Side-chain choices in a nanobody against 4a-hydroxytetrahydrobiopterin dehydratase

The target was 4a-hydroxytetrahydrobiopterin dehydratase: MQWNELNNTITKTFEFNSYLDGIDFVNEVANLAEQENHHPDIEIVYCKVTISLTTHDVGGLTDKDYKLAKLIDDLNI

The starting binder was a nanobody (VHH): DVQLQESGGGLVQAGGSLRLSCAASGSISDLLAMGWWRQAPGKEREFVARIVLGAFTRLADSVKGRFTISIDSAENTLALQMNRLKPEDTAVYYCFAMDFDKYWGQGTQVTVSS

Here is the predicted structure of the unmutated complex.
């Protein structure tokens, strides 16, 4: 599944077999975001985790958004 | 370009333990995550364990309570401690690492006899 680009934001939903697997993924993403000093919006609805990225300073998408999206994809291979 | 080399595989009886190691050619502190995947004959490669460097570890459900992933900073190695091994744990175990690129080891065979 690819990242969906809409309104200067890229978004992807990840689905997990259990609620706690989704929470583990969120913690992995959070630690990666801290290392990269670039933080996504994260929404958890049951076993689905939706990650949204944008660069607020610019009011749109930058290389930081695409870089973190790639790292998140590579993490969840 | 990080080079990864696994060691510690072998033959073990069910209920036994093995400790796998993965040596990295560059400093592990320059990486974002490391982990272990495995592939049994005729099956897809599957996730076993991962550590996002900075503190968070994650284990596959099938190995929770039996396997532990850790980093030895002094030895610059990733380890996988495997306890209470089962025949279904038989596979080639691959070390994985990532920064912006992905790196894979060559694999080490683990065989668990009943």
């Amino acid at each position: 599944m690819q990242w969906n680009e809409l309104n200067n934001t890229i978004t992807k939903t990840f689905e997990f077999n259990s609620y706690l697997d989704g929470i583990d993924f969120v913690n992995e993403v959070a630690n990666l975001a801290e290392q990269e000093n670039h933080h996504p919006d994260i929404e958890i609805v049951y076993c689905k985790v939706t990650i949204s990225l944008t660069t607020h300073d610019v009011g749109g998408l930058t290389d930081k958004d695409y870089k973190l999206a790639k790292l998140i994809d590579d993490l969840n291979i | 370009d990080v080079q990864l080399q696994e060691s510690g595989g072998g033959l073990v009886q069910a209920g036994g333990s093995l400790r796998l190691s993965c040596a990295a050619s560059g400093s592990i502190s320059d990486l974002l995550a490391m982990g272990w995947w495995r592939q049994a004959p005729g099956k897809e490669r599957e996730f076993v364990a991962r550590i996002v460097l900075g503190a968070f570890t994650r284990l596959a459900d099938s190995v929770k309570g039996r396997f532990t992933i850790s980093i030895d900073s002094a030895e610059n190695t990733l380890a996988l401690q495997m306890n209470r091994l089962k025949p279904e744990d038989t596979a080639v175990y691959y070390c994985f690492a990532m920064d912006f690129d992905k790196y894979w080891g060559q694999g080490t065979q683990v065989t668990v006899s009943s």

The site was mostly helical. One stretch of the target ran from acidic Asp21, Asp24 and Glu28 to Leu32, Gln35 and Glu36. Another held charged Lys67, Lys70 and Asp74 beside nonpolar Leu71 and Leu75, with Ile77 in a loop. Residues are numbered sequentially along each chain, not by an antibody scheme. Every structure and binding outcome here came from computational prediction, not measurement. Each step modified the reference, meaning the best design up to that point.

Step 1. F96Y added a hydroxyl to a CDR3 ring that rested against target Ile77. The substitution probably made no difference to predicted binding, and the starting design remained the reference. Tyr96 had no stable target contact, suggesting that the original one contributed little.

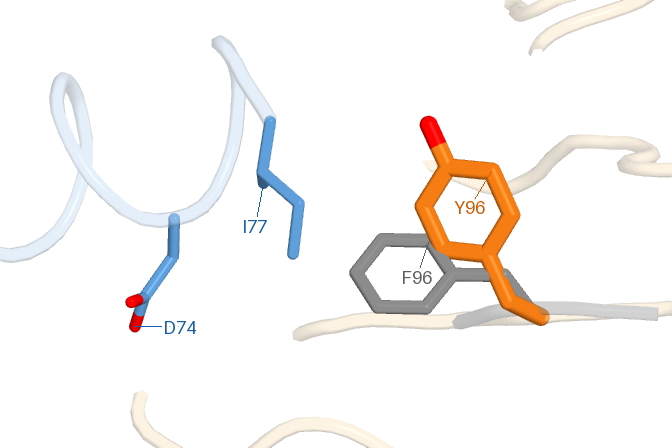
F96Y is shown near target Asp74 and Ile77, with the old side chain gray, the new one orange and target residues blue. Each close-up shows one of several predicted models, with close polar atoms joined by dashes; a bond that most other predictions lack is treated as absent in the text.

Step 2. R50G removed a CDR2 side chain that formed a salt bridge with target Glu28, lay against target Leu75 and hydrogen-bonded to its backbone. The predicted effect on binding was detrimental, so Arg50 stayed. The variant could not be placed reliably, perhaps because the arginine had tied the two stretches of the site together.

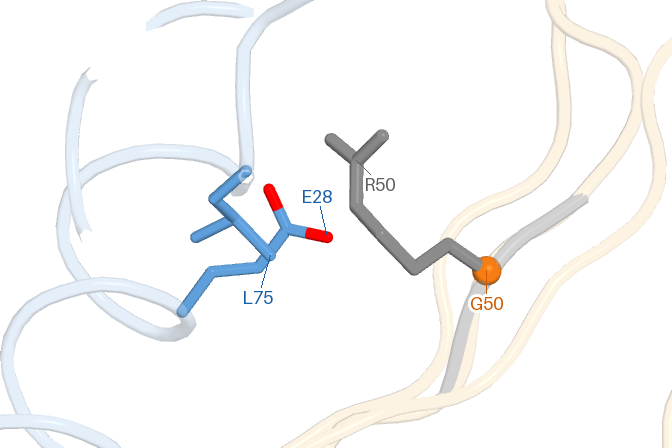
R50G is overlaid on the earlier pose beside target Glu28 and Leu75.

Step 3. L53A/D99G/F100D altered CDR2 and CDR3. Leu53 had made a backbone hydrogen bond to target Gln35, and Asp99 had grazed target Leu71. Phe100 had lain against target Lys67, Lys70 and Leu71, with a backbone hydrogen bond to Lys70. With these substitutions, the binder was predicted to grip better and became the reference. Ala53 and Gly99 made only glancing contacts, while Asp100 kept the backbone bond. An acid near two lysines may have helped, as may a more flexible loop, but no substitution was isolated.

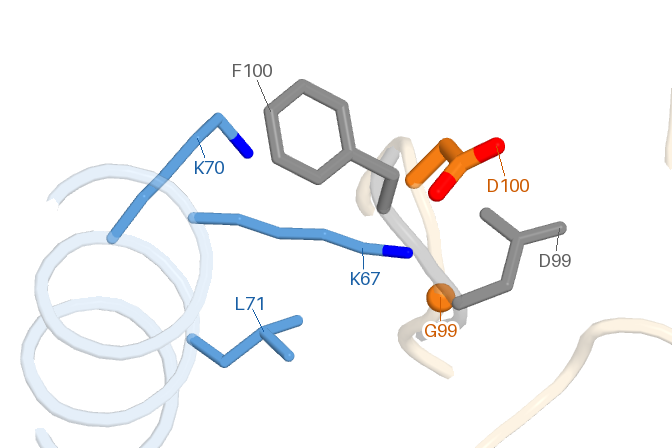
F100D and D99G appear with target Lys67, Lys70 and Leu71.

Step 4. L32F/R58K/F96Y/D100Q changed all three CDRs. Binder Leu32 had touched target Gln35 and Leu71, and Arg58 had paired with target Asp21 and Glu28 while contacting Asp24 and Phe25. Phe96 and Asp100 had met target Ile77 and Lys70, respectively. The combination was predicted to impair binding and was dropped. Phe32 reached target Leu32, Leu71 and Leu75, and Lys58 paired with target Asp21 and Asp24, but Tyr96 and Gln100 made little contact. Binder Lys64 also lost its salt bridge to target Asp24. The lost polar contacts may have outweighed the new packing.

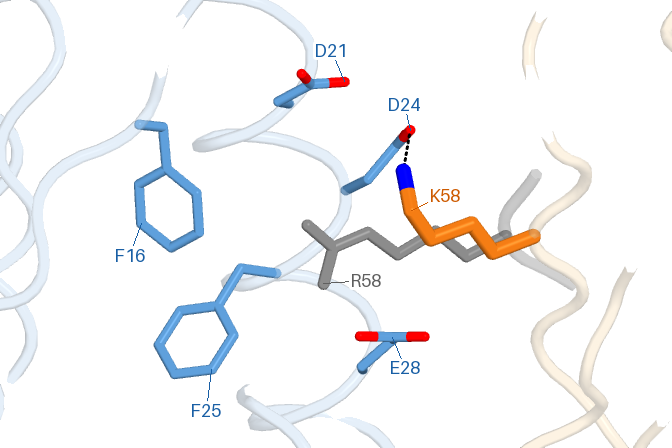
R58K is shown among target Phe16, Asp21, Asp24, Phe25 and Glu28.

Step 5. L32R put a charge in CDR1 where leucine had touched target Gln35 and Leu71. Its effect on modelled binding was detrimental, and the reference stood. Arg32 formed a salt bridge with target Asp74 but sat close to the positive Lys70. The pose shifted, separating binder Val52 from target Glu28 and Leu32, and binder Phe56 from target Asp24. The new ion pair apparently did not repay the repulsion and displacement.

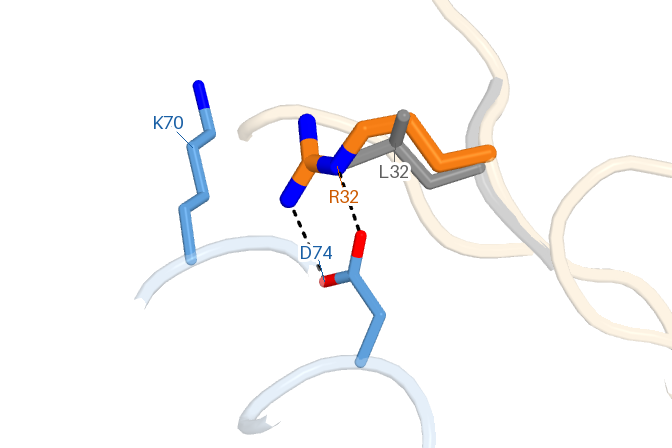
L32R appears beside target Lys70 and Asp74, with the old binder overlaid on the new pose.

Step 6. R50Y substituted an aromatic ring for the arginine linking target Glu28 and Leu75. The binder was predicted to grip far worse and was discarded. No reliable pose emerged. Tyrosine, like glycine, lacked the charge and hydrogen-bonding geometry that this position seemed to need.

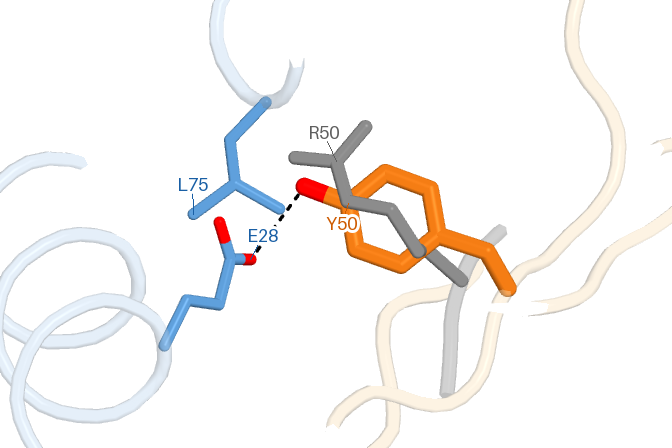
R50Y is shown with target Glu28 and Leu75.

Step 7. L32A shortened the binder leucine that lay against target Gln35 and Leu71. It was predicted to improve binding and was carried forward. Ala32 still touched Leu71. Elsewhere, binder Arg58 replaced Lys64 as the salt-bridge partner of target Asp24, and Asp100 lost its backbone bond to target Lys70. A smaller residue may have let CDR1 settle more comfortably against the helices.

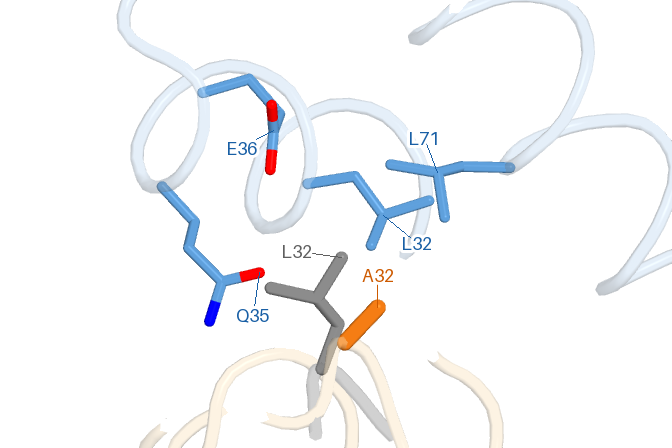
L32A appears with target Leu32, Gln35, Glu36 and Leu71.

Step 8. R58P replaced the CDR2 arginine that now paired with target Asp24 and Glu28 and hydrogen-bonded to the backbone of target Asp21. The computed effect on binding was unfavorable, so Arg58 remained. Pro58 still touched Asp24 and Glu28, but contact without a complementary charge was presumably a poor match for this acidic patch.

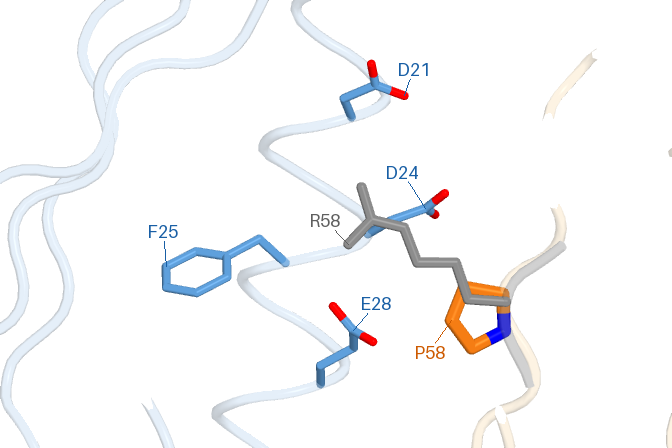
R58P is shown against target Asp21, Asp24, Phe25 and Glu28.

Step 9. A53G removed a methyl group that by now rested on target Asn31 and Gln35. With glycine, the binder was expected to grip worse, and Ala53 was kept. Gly53 only brushed Gln35. Lost packing or a looser CDR2 backbone could explain the cost.

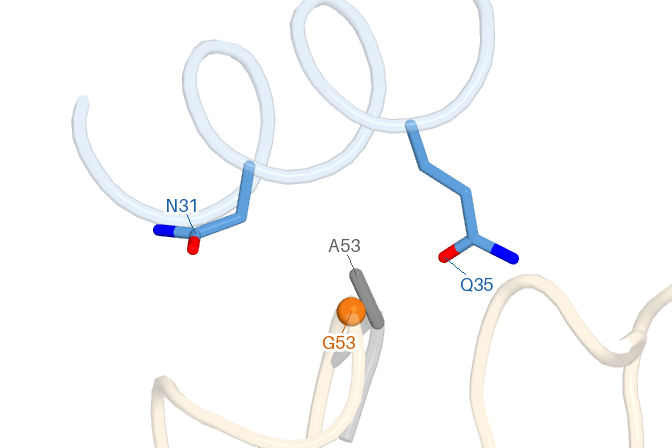
A53G appears beside target Asn31 and Gln35.

Step 10. S29L/F56Y/M98S/K102S spanned the interface. Ser29 had grazed target Gln35, and Phe56 had covered target Asp24, Asn27, Glu28 and Asn31. Met98 had contacted target Leu32, Leu71, Asp74 and Leu75, and Lys102 had also touched Asp74. The set was computed to improve binding and became the reference. Leu29 made no lasting contact, but Tyr56 hydrogen-bonded to target Asp24, Ser98 to Asp74, and Ser102 to Lys70 and Asp74. Binder Gly99 gained a backbone bond to Lys70, and Asp100 a salt bridge to target Lys67. Hydroxyls plausibly suited these charged surfaces, although the gain belonged to the whole set.

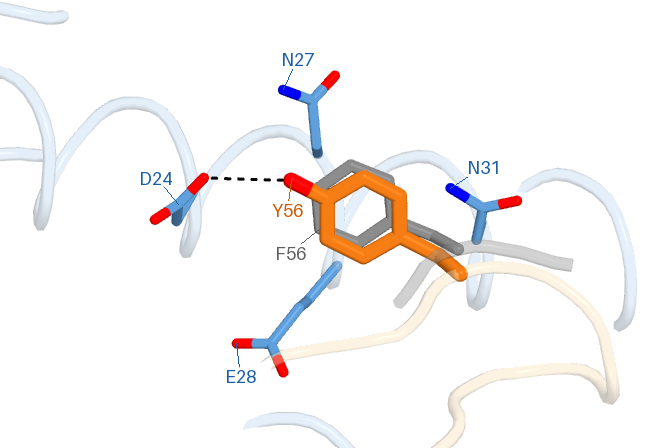
F56Y is shown with target Asp24, Asn27, Glu28 and Asn31.

Step 11. R58P/S98R/D101L changed three polar residues. Arg58 had paired with target Glu28, Ser98 had hydrogen-bonded to target Asp74, and Asp101 had made a backbone bond to target Lys70. The predicted effect on binding was severely detrimental, and the set was rejected. Without a trustworthy pose, contacts could not explain it. Proline had already been unfavorable alone, and Arg98 may have added crowding.

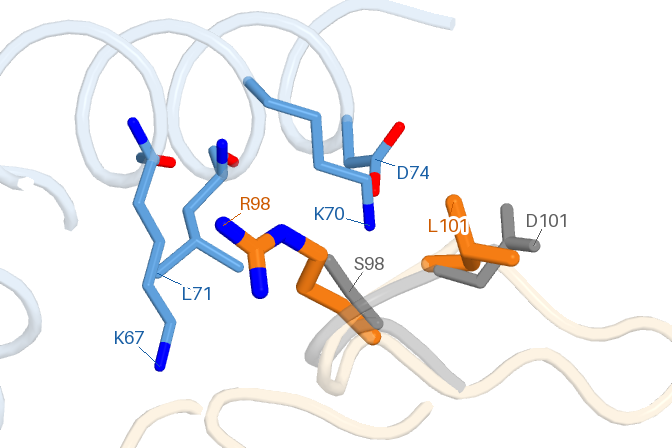
S98R and D101L are overlaid on the earlier pose near target Lys67, Lys70, Leu71 and Asp74.

Step 12. D101L alone changed the CDR3 residue whose backbone bonded to target Lys70. The binder was predicted to grip about the same, so Asp101 stayed. Leu101 preserved the bond, which apparently did not depend on the side chain. This made leucine an unlikely sole cause of the previous result.

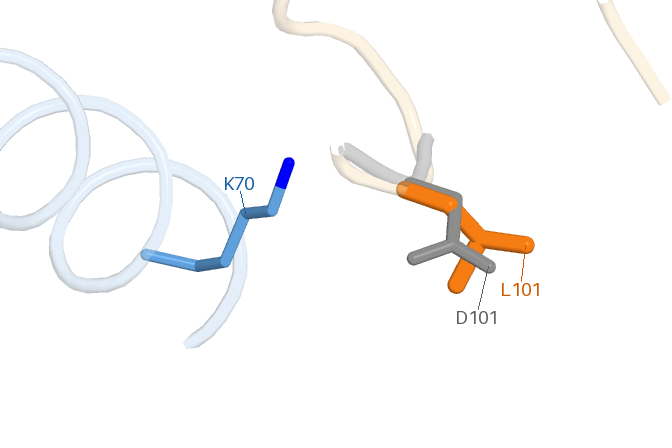
D101L appears next to target Lys70.

Step 13. S102G removed the serine that hydrogen-bonded to target Lys70 and Asp74. It was predicted to impair binding and was not kept. Gly102 scarcely reached either partner, and binder Asp100 lost its salt bridge to target Lys67. The serine may have both engaged the target and steadied CDR3.

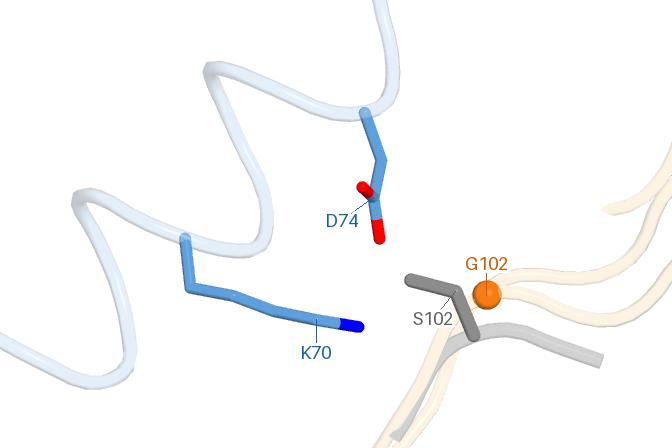
S102G is shown with target Lys70 and Asp74.

Step 14. A32L/Y56F/S98A enlarged the alanine touching target Leu71 and removed the hydroxyls bonded to target Asp24 and Asp74. The effect on computed binding was strongly detrimental, leaving the reference unchanged. Binder Leu32 contacted target Gln35, Glu36 and Leu71, while Phe56 and Ala98 touched their acidic partners without hydrogen bonds. Binder Gly99 and Asp101 also lost their backbone bonds to target Lys70. Renewed bulk and a weakened polar network were both plausible causes, but could not be separated.

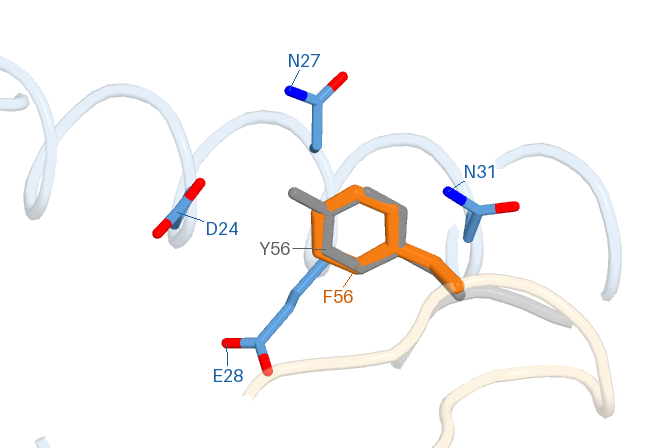
Y56F appears against target Asp24, Asn27, Glu28 and Asn31.

Step 15. A33I enlarged a CDR1 residue that had no consistent target contact. With isoleucine, the binder was predicted to grip better and became the reference. Ile33 reached target Leu32, Leu71, Asp74 and Leu75, and binder Arg58 gained salt bridges to target Asp21 and Asp24. The branched side chain likely helped by covering the largely nonpolar patch that Met98 had once touched.

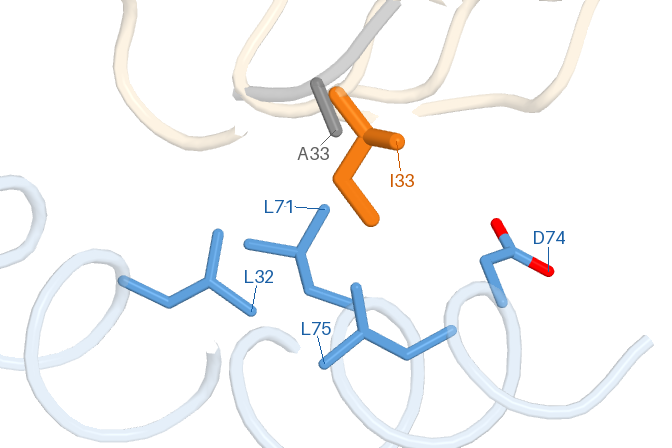
A33I is shown with target Leu32, Leu71, Asp74 and Leu75.

Step 16. D101N neutralized the aspartate whose backbone bonded to target Lys70. It probably left modelled binding unchanged and was not adopted. Asn101 kept the bond, as leucine had, again suggesting that charge mattered little here.

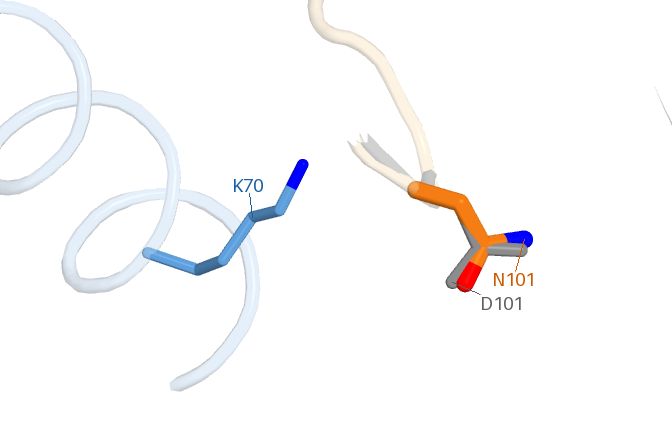
D101N appears beside target Lys70.

Step 17. A32G removed the methyl group resting on target Leu71. Its predicted effect on binding was neutral, and Ala32 was retained. Gly32 only skimmed target Leu32, Gln35 and Leu71, and binder Ile33 lost contact with Leu71. Being small seemed to matter more at this position than making contact.

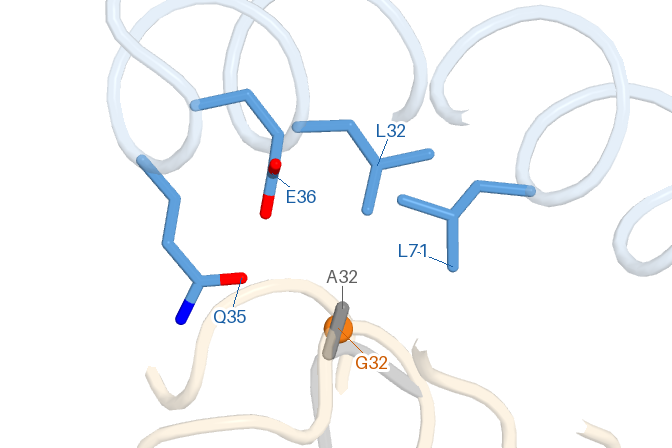
A32G is shown near target Leu32, Gln35, Glu36 and Leu71.

The best design overall came from step 15 and carried S29L/L32A/A33I/L53A/F56Y/M98S/D99G/F100D/K102S. Its interface was modelled with confidence, and it was predicted to bind far better than the starting nanobody.

Its sequence was: DVQLQESGGGLVQAGGSLRLSCAASGSILDLAIMGWWRQAPGKEREFVARIVAGAYTRLADSVKGRFTISIDSAENTLALQMNRLKPEDTAVYYCFASGDDSYWGQGTQVTVSS

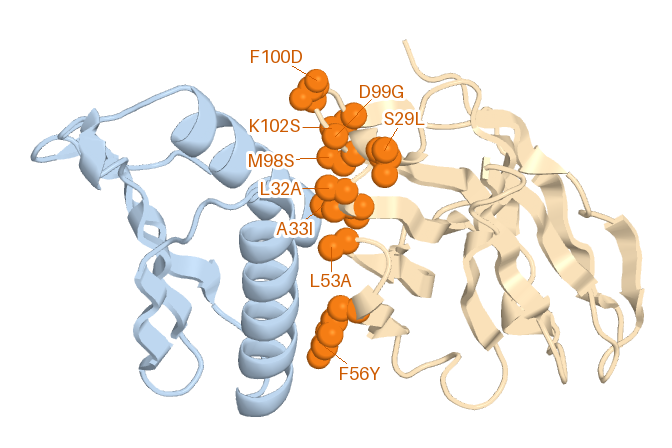
The final complex is shown with the target pale blue, the binder pale orange and side chains that differ from the start as orange spheres.

Against this target, the predictions favored arginines at binder positions 50 and 58, the first linking target Glu28 to the Leu75 backbone and the second facing target Asp21, Asp24 and Glu28. They favored isoleucine at 33 over the target's leucines, a small neighbor at 32, and alanine rather than glycine at 53. Binder Ser102 suited target Lys70 and Asp74. Binder Tyr56, Ser98, Gly99 and Asp100 extended the polar network, though their support came only from combined substitutions. Binder Trp37 and Trp104, which joined Phe96 around target Ile77, were never varied, while position 101 contributed through its backbone and tolerated different side chains. The predictions argued against replacing either arginine, placing bulk or positive charge at 32, or stripping the hydroxyls that faced the target's charged residues.